User: Which surface of rice glutaredoxin-C5 does this nanobody cover?

Target: MQYGAAAAEQAWYMPAAAMVVAAAAETAAERVERLASESAVVVFSVSSCCMCHAVKRLFCGMGVHPAVHELDLDPRGRDLERALARLVGAGGAAAAAVPVVFIGGKLVGAMDRVMAAHINGSLVPLLKEAGALWL

Starting nanobody: EVQLVESGGGLVQPGGSLTLSCAASGSIAGILFVAWYRQAPGKKRELVAGIFNDGFTFYMDSVKGRFTISRDNAKNSVYLQMNSLRAEDTAVYYCAADDYSGGPWYFYWGQGTLVTVSS

Predicted starting complex, target first:
């Protein structure tokens, strides 16, 4: 169907049909869930965010290489940011939503929550369980 | 094993300044990351700021612009310069170091130093 993979590229043109096709297409929340489940460690990030750089440095120092999704470089970034803010309960602090870290598909949170898990000894087991660390 | 000793706490008026020190004893070779935490009465211990061994620093929003963390490798020490202090900065301040040397990741804690911001 050369044109009619009534595909995502046509979604904005035919809203009623797109709602039926969008039952097969994912919402921003579903996309967050899918991206979070596709890698052992996932960081939703903004490329200019200092705390996002801190989280990446922590993982790198541990020998962990997360899948990083830079929201400011993603065409759907604002929708994803809103979905993430609702997950973490950030309310009206949209810019403060990042970084958002998932390990083994489970929400951990931002740098303060990652560090809390590291300090209480639960971060390394989480990383091993997810397959991000071995040994 | 690394031991951490905080110093520099005390009583200061709002708007004042203090410098906290975190001196490491023993081997520093495994200290890759140092952070400052604080615990106010009746509150959970919270992250304040951190510095990595390559000099990269980060600050929580509540202290950004007022606090500066720095590292002196020759003295095996990390410092927290606290300016424009407020009553809500009153807490026991702890340094913690992440030791990757030779094995499992360990966090070492100091015993804390009290900062009181009061008129």

Expert: It covers a mostly helical patch formed by two stretches of the target. One runs from Cys50 to Met62, with charged Arg57 among largely nonpolar neighbours, and meets mainly the binder's CDR2 loop. The other includes Met115, His118 and Ile119 and meets mainly CDR3 and the framework. Numbering is sequential along each chain rather than by an antibody scheme. All structures and effects here come from computational predictions, not measurements.

User: With the starting nanobody as the current lead, what do F56E and D98N do together?

Expert: They are predicted to destabilize the complex severely. In the lead, Phe56 of CDR2 rests against the target's Cys50, His53, Ala54 and Arg57, while Asp98 of CDR3 hydrogen-bonds to target His118. The candidate trades the ring for a carboxylate and neutralizes the aspartate. It cannot be placed reliably on the target, so its new contacts are unknown.

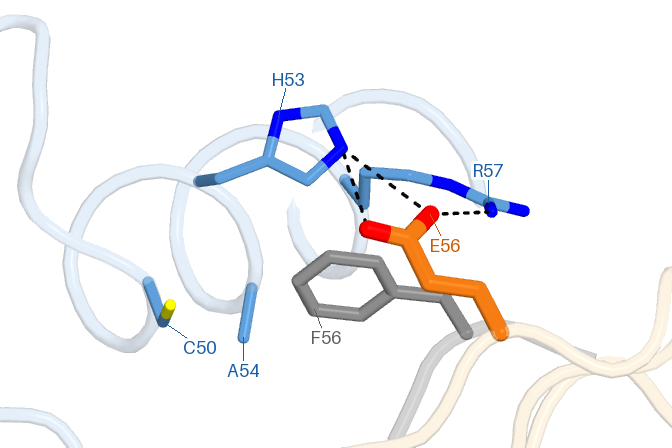
F56E beside target Cys50, His53, Ala54 and Arg57, with the old side chain gray, the new one orange and target residues blue. Only one of the repeated predictions is pictured each time, with dashes for its possible hydrogen bonds; the discussion ignores those that don't recur across predictions.

User: What if F56E comes with D98S instead?

Expert: Computed binding again goes far down, with no dependable binding geometry. Serine is shorter than aspartate and may not reach target His118. The shared loss of the binder's Phe56 ring is a plausible cause in both candidates, but neither separates it from the edit at position 98.

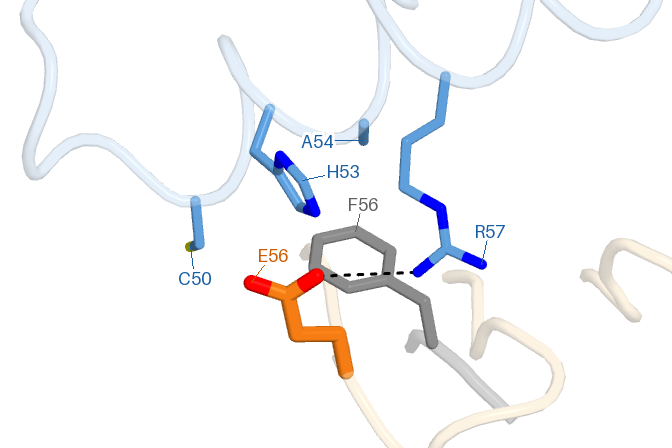
F56E with target Cys50, His53, Ala54 and Arg57.

User: How about F56L with Y59A, both in CDR2?

Expert: This pair is predicted to destabilize the complex greatly. Leu56 still reaches the target's His53 and Arg57 but gives up Cys50 and Ala54, and a new hydrogen bond from binder Asn53 to target Arg57 does not compensate. Position 59 only grazes target Met51 before and after. Leucine may cover the helix less well than a flat ring, though losing Tyr59 could also unsettle the binder itself.

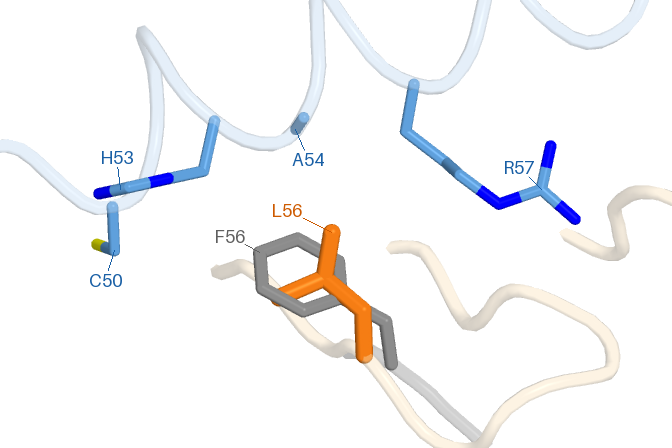
F56L next to target Cys50, His53, Ala54 and Arg57.

User: What happens with F52S and Y100I?

Expert: Computed binding drops sharply. Phe52 of CDR2 lies over the target's Ala54, Arg57 and Leu58, and Tyr100 of CDR3 touches target Gly61. The candidate's placement is uncertain. A small, polar serine probably leaves that nonpolar surface uncovered, but two rings disappear at once, so either loss could matter.

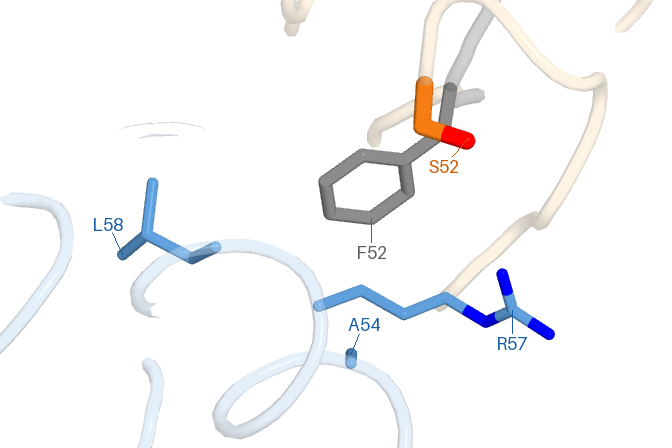
F52S with target Ala54, Arg57 and Leu58.

User: And F52Q with D54R?

Expert: The prediction is a much less stable complex, with no trustworthy arrangement of the partners. Binder Asp54 forms a salt bridge with target Arg57, so an arginine there would bring two positive charges together. Glutamine meanwhile puts a polar amide in place of the Phe52 ring. Both edits plausibly hurt.

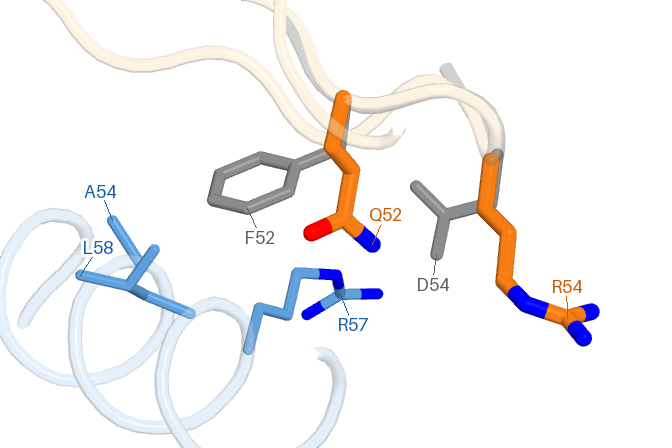
F52Q and D54R overlaid on the earlier design's pose, with target Ala54, Arg57 and Leu58.

User: What does F56Y do alone?

Expert: Computed binding is essentially unchanged. Tyr56 keeps a ring against the target's His53, Ala54 and Arg57, and hydrogen-bonds to the backbone of Cys50, which phenylalanine simply leans on. The new bond may only repay the cost of taking the hydroxyl out of water. The current lead keeps Phe56.

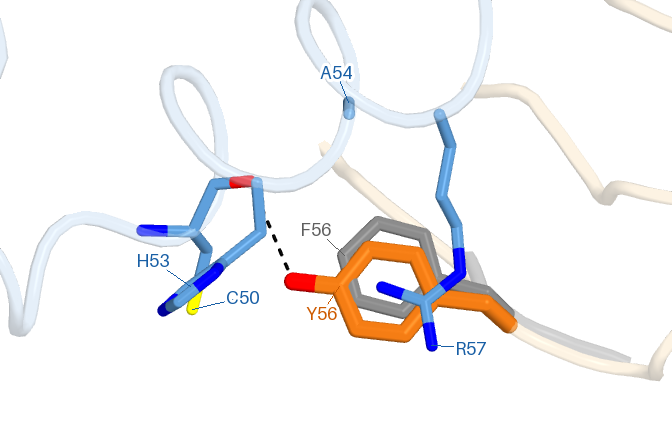
F56Y among target Cys50, His53, Ala54 and Arg57.

User: What about D99S in CDR3?

Expert: It is predicted to stabilize the complex, and this candidate becomes the current lead. Neither Asp99 nor Ser99 has a lasting contact with the target, though binder Trp105 gains one with target Gly61. The effect therefore seems indirect: removing a negative charge beside the binder's Asp98 may let the loop settle differently.

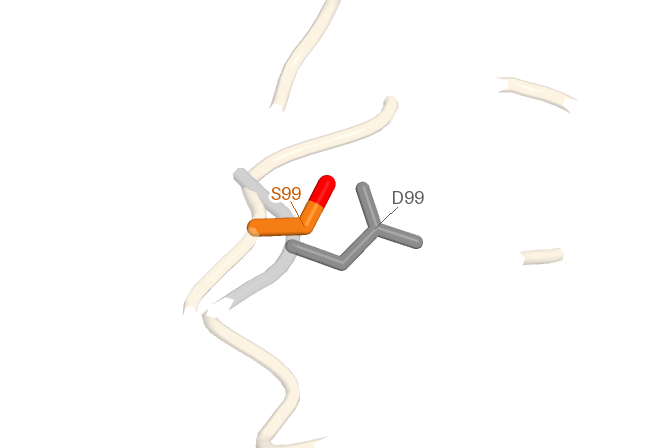
D99S, with no target residue near enough to be drawn.

User: With Ser99 carried forward, how do D54Q and F56Y fare?

Expert: Computed binding falls steeply, and the binder's position becomes uncertain. Since F56Y alone is about neutral in the starting nanobody, D54Q is the likely cause. Glutamine can form hydrogen bonds, but it lacks the charge needed for the salt bridge with target Arg57.

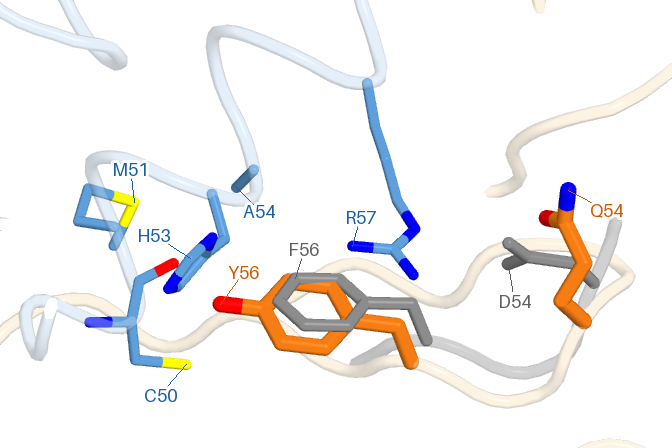
F56Y and D54Q overlaid on the earlier design's pose, with target Cys50, Met51, His53, Ala54 and Arg57.

User: And F56Y paired with T57A?

Expert: Predicted stability stays about level, so neither edit is kept. Tyr56 again bonds to the backbone of target Cys50 and preserves the ring's other contacts. Binder position 57, in CDR2, does not consistently touch the target as threonine or alanine, which may be why the swap is tolerated.

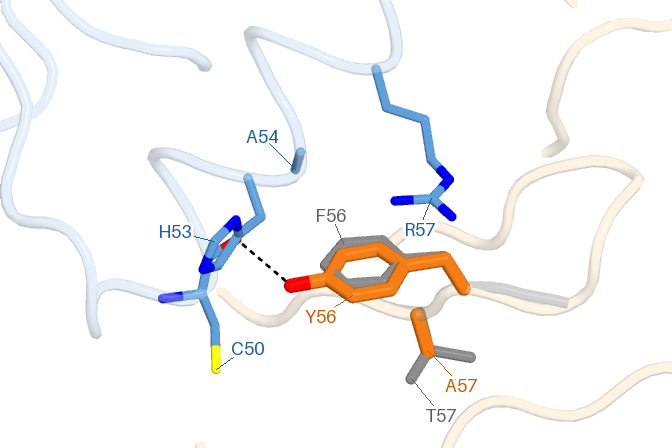
F56Y and T57A with target Cys50, His53, Ala54 and Arg57.

User: What is the effect of F33K in CDR1?

Expert: It is predicted to destabilize the complex strongly. In the current lead, Phe33 sits against the target's Leu58 and Met115, both hydrophobic. The lysine candidate yields no reliable structure of the complex, probably because burying a charge against these side chains is costly.

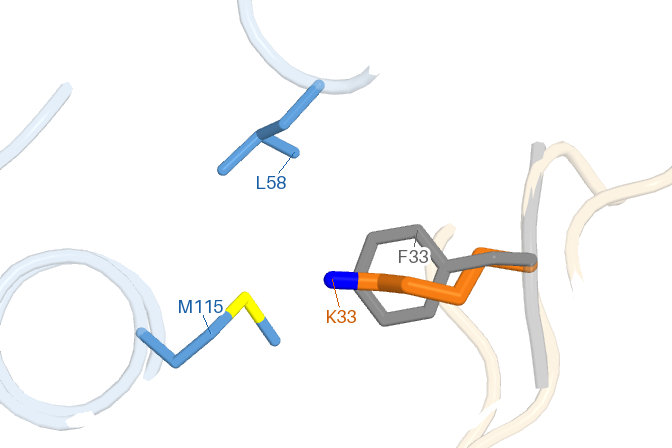
F33K overlaid on the earlier design's pose, with target Leu58 and Met115.

User: How does the candidate with Y59L and D98Y do?

Expert: Computed binding goes down. Tyr98 keeps a hydrogen bond to target His118 and also reaches Leu58 and Met62, while Leu59, like the tyrosine it replaces, just brushes target Met51. Binder Leu32 and Met60 gain contacts with target Leu58 and Met51, respectively. These added contacts do not explain the decline, and they show that touching more of the target need not help.

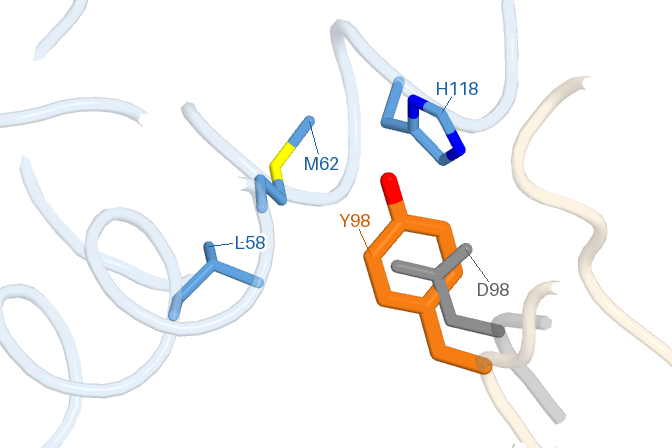
D98Y with target Leu58, Met62 and His118.

User: What about F58Y in CDR2?

Expert: Computed binding hardly moves, and the current lead stands. Either ring contacts the target's Met51, Ala54 and Met111, suggesting room for the hydroxyl but no use for it. Elsewhere, binder Phe33 picks up target His118, binder Trp105 exchanges target Gly61 for Val124, and binder Phe107 loses target Met115.

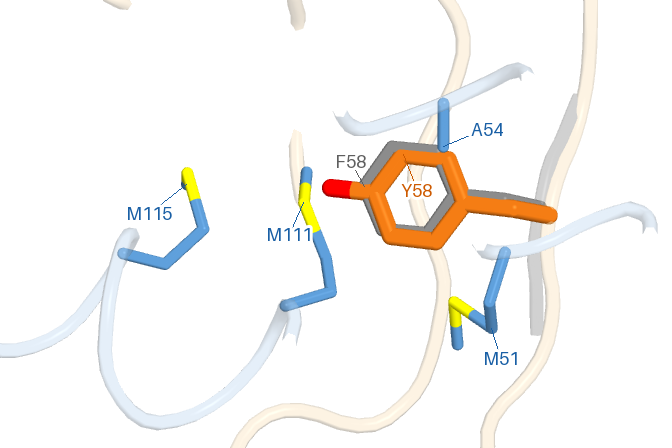
F58Y beside target Met51, Ala54, Met111 and Met115.

User: What does W105L do in CDR3?

Expert: The edit is predicted to destabilize the complex. Trp105 spans the target's Gly61, Met62 and His118, whereas leucine no longer reaches Gly61. Binder Met60 also parts from target Asp112. Leucine is hydrophobic too, but it probably cannot cover the same area as the broad indole ring.

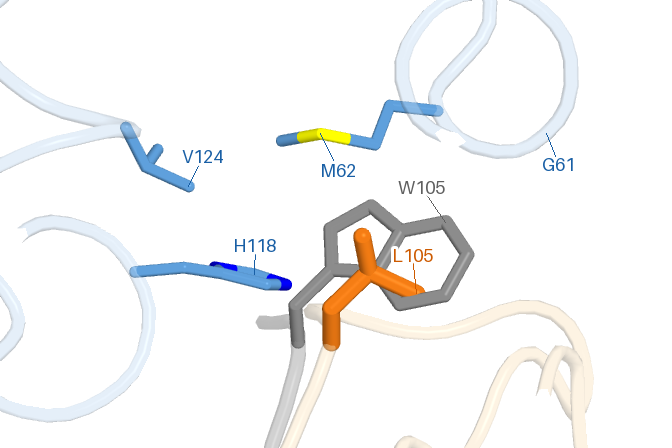
W105L with target Gly61, Met62, His118 and Val124.

User: And D98E together with W105V?

Expert: Computed binding declines. Glu98 retains the hydrogen bond to target His118 but loses aspartate's snug fit against it. Val105 touches only that histidine, leaving target Gly61 and Met62, although binder Met60 gains target Met51. The result fits a need for bulk at position 105, but the longer acid may contribute.

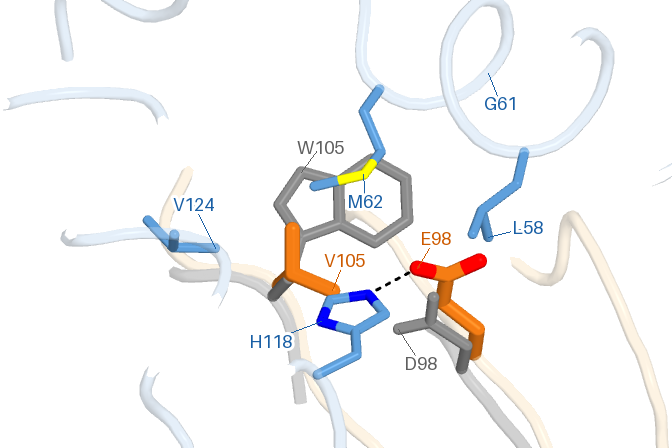
W105V and D98E with target Leu58, Gly61, Met62, His118 and Val124.

User: What comes of D54I with F56R?

Expert: A large destabilization is predicted, and the partners have no well-defined arrangement. Isoleucine removes the negative charge that pairs with target Arg57, while arginine replaces the neighbouring ring with a positive charge. Lost attraction and added repulsion are both plausible, though their shares cannot be separated.

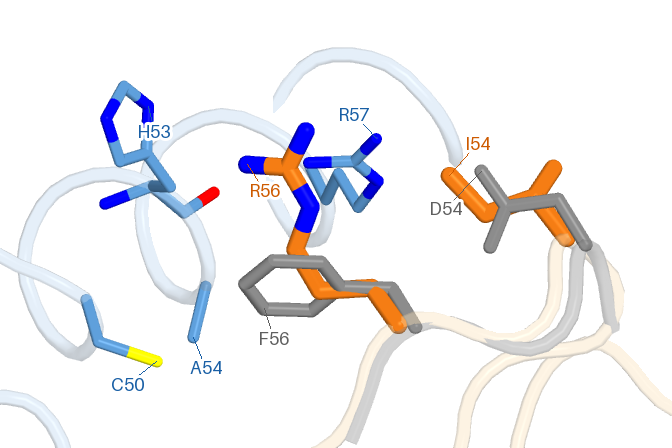
F56R and D54I overlaid on the earlier design's pose, with target Cys50, His53, Ala54 and Arg57.

User: How about F33I with S99N?

Expert: Computed binding goes up by a large margin, making this candidate the current lead. Ile33 keeps phenylalanine's contact with target Met115 but not Leu58, and Asn99, like serine, has no persistent partner on the target. The binder's Leu47, Trp105 and Phe107 gain target Asp112, Val124 and Gly121, respectively, while its Phe56, Trp105 and Phe107 lose target Cys50, Gly61 and Met115.

A smaller hydrophobic residue at position 33 may let the surfaces seat better, or asparagine may favor a helpful CDR3 shape. Neither edit appears alone, so the credit belongs to the pair.

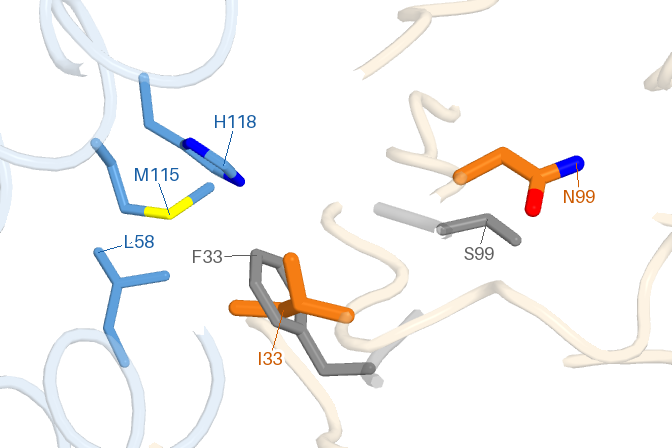
F33I and S99N with target Leu58, Met115 and His118.

User: With Ile33 and Asn99 in place, what does W105Y do?

Expert: It is predicted to destabilize the complex. Tyrosine keeps tryptophan's contacts with the target's His118 and Val124 but loses Met62. Binder Tyr100 picks up that methionine and binder Phe56 regains target Cys50, without making up the difference. An aromatic ring alone seems insufficient, and the size of the indole probably matters.

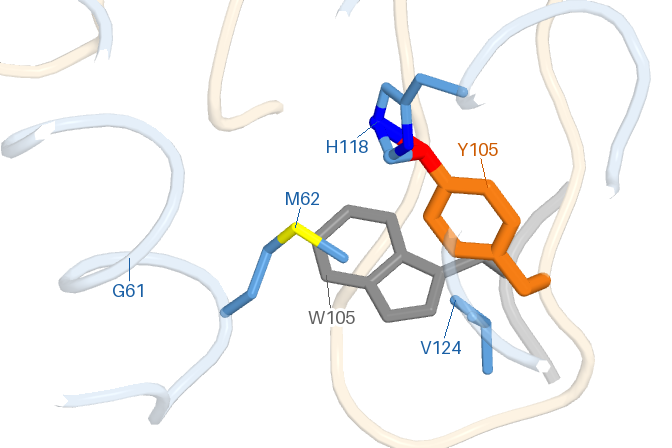
W105Y beside target Gly61, Met62, His118 and Val124.

User: Which candidate is best overall?

Expert: The one carrying F33I and D99N relative to the start, with position 99 reached by way of serine. Its computed binding is far above the starting nanobody's, and its interface is predicted with confidence.

Final nanobody: EVQLVESGGGLVQPGGSLTLSCAASGSIAGILIVAWYRQAPGKKRELVAGIFNDGFTFYMDSVKGRFTISRDNAKNSVYLQMNSLRAEDTAVYYCAADNYSGGPWYFYWGQGTLVTVSS

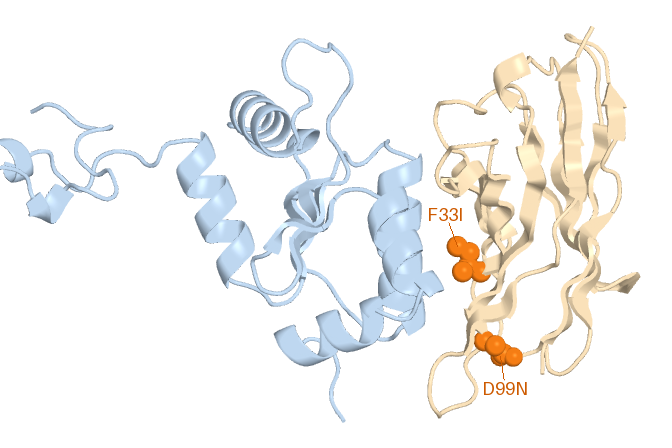
The whole final complex, with the target pale blue, the binder pale orange and the side chains that differ from the start as orange spheres.

User: So what does this target want from a binder?

Expert: Along the target's Cys50 to Leu58 stretch, the predictions favor an acid surrounded by aromatic rings. Binder Asp54 pairs with target Arg57, while the binder's Phe52, Phe56 and Phe58 cover the surface around it. Tyrosine is tolerated at 56 or 58 without a clear gain.

Around the target's Met115, His118 and Ile119, they favor mostly hydrophobic cover from the binder's Ile33, Leu47, Trp105, Phe107 and Trp109, although the roles of 47, 107 and 109 rest on contacts alone. Binder Asp98 supplies a hydrogen bond to target His118. Position 99 appears to matter without a steady contact, doing better as serine than as aspartate, and the best combination pairs Asn99 with Ile33.

The predictions argue against lysine at binder position 33, loss of the negative charge at 54, and smaller side chains in place of Trp105. Removing the rings at 52 or 56, or replacing Asp98, also looks unfavorable, though that evidence comes only from paired edits.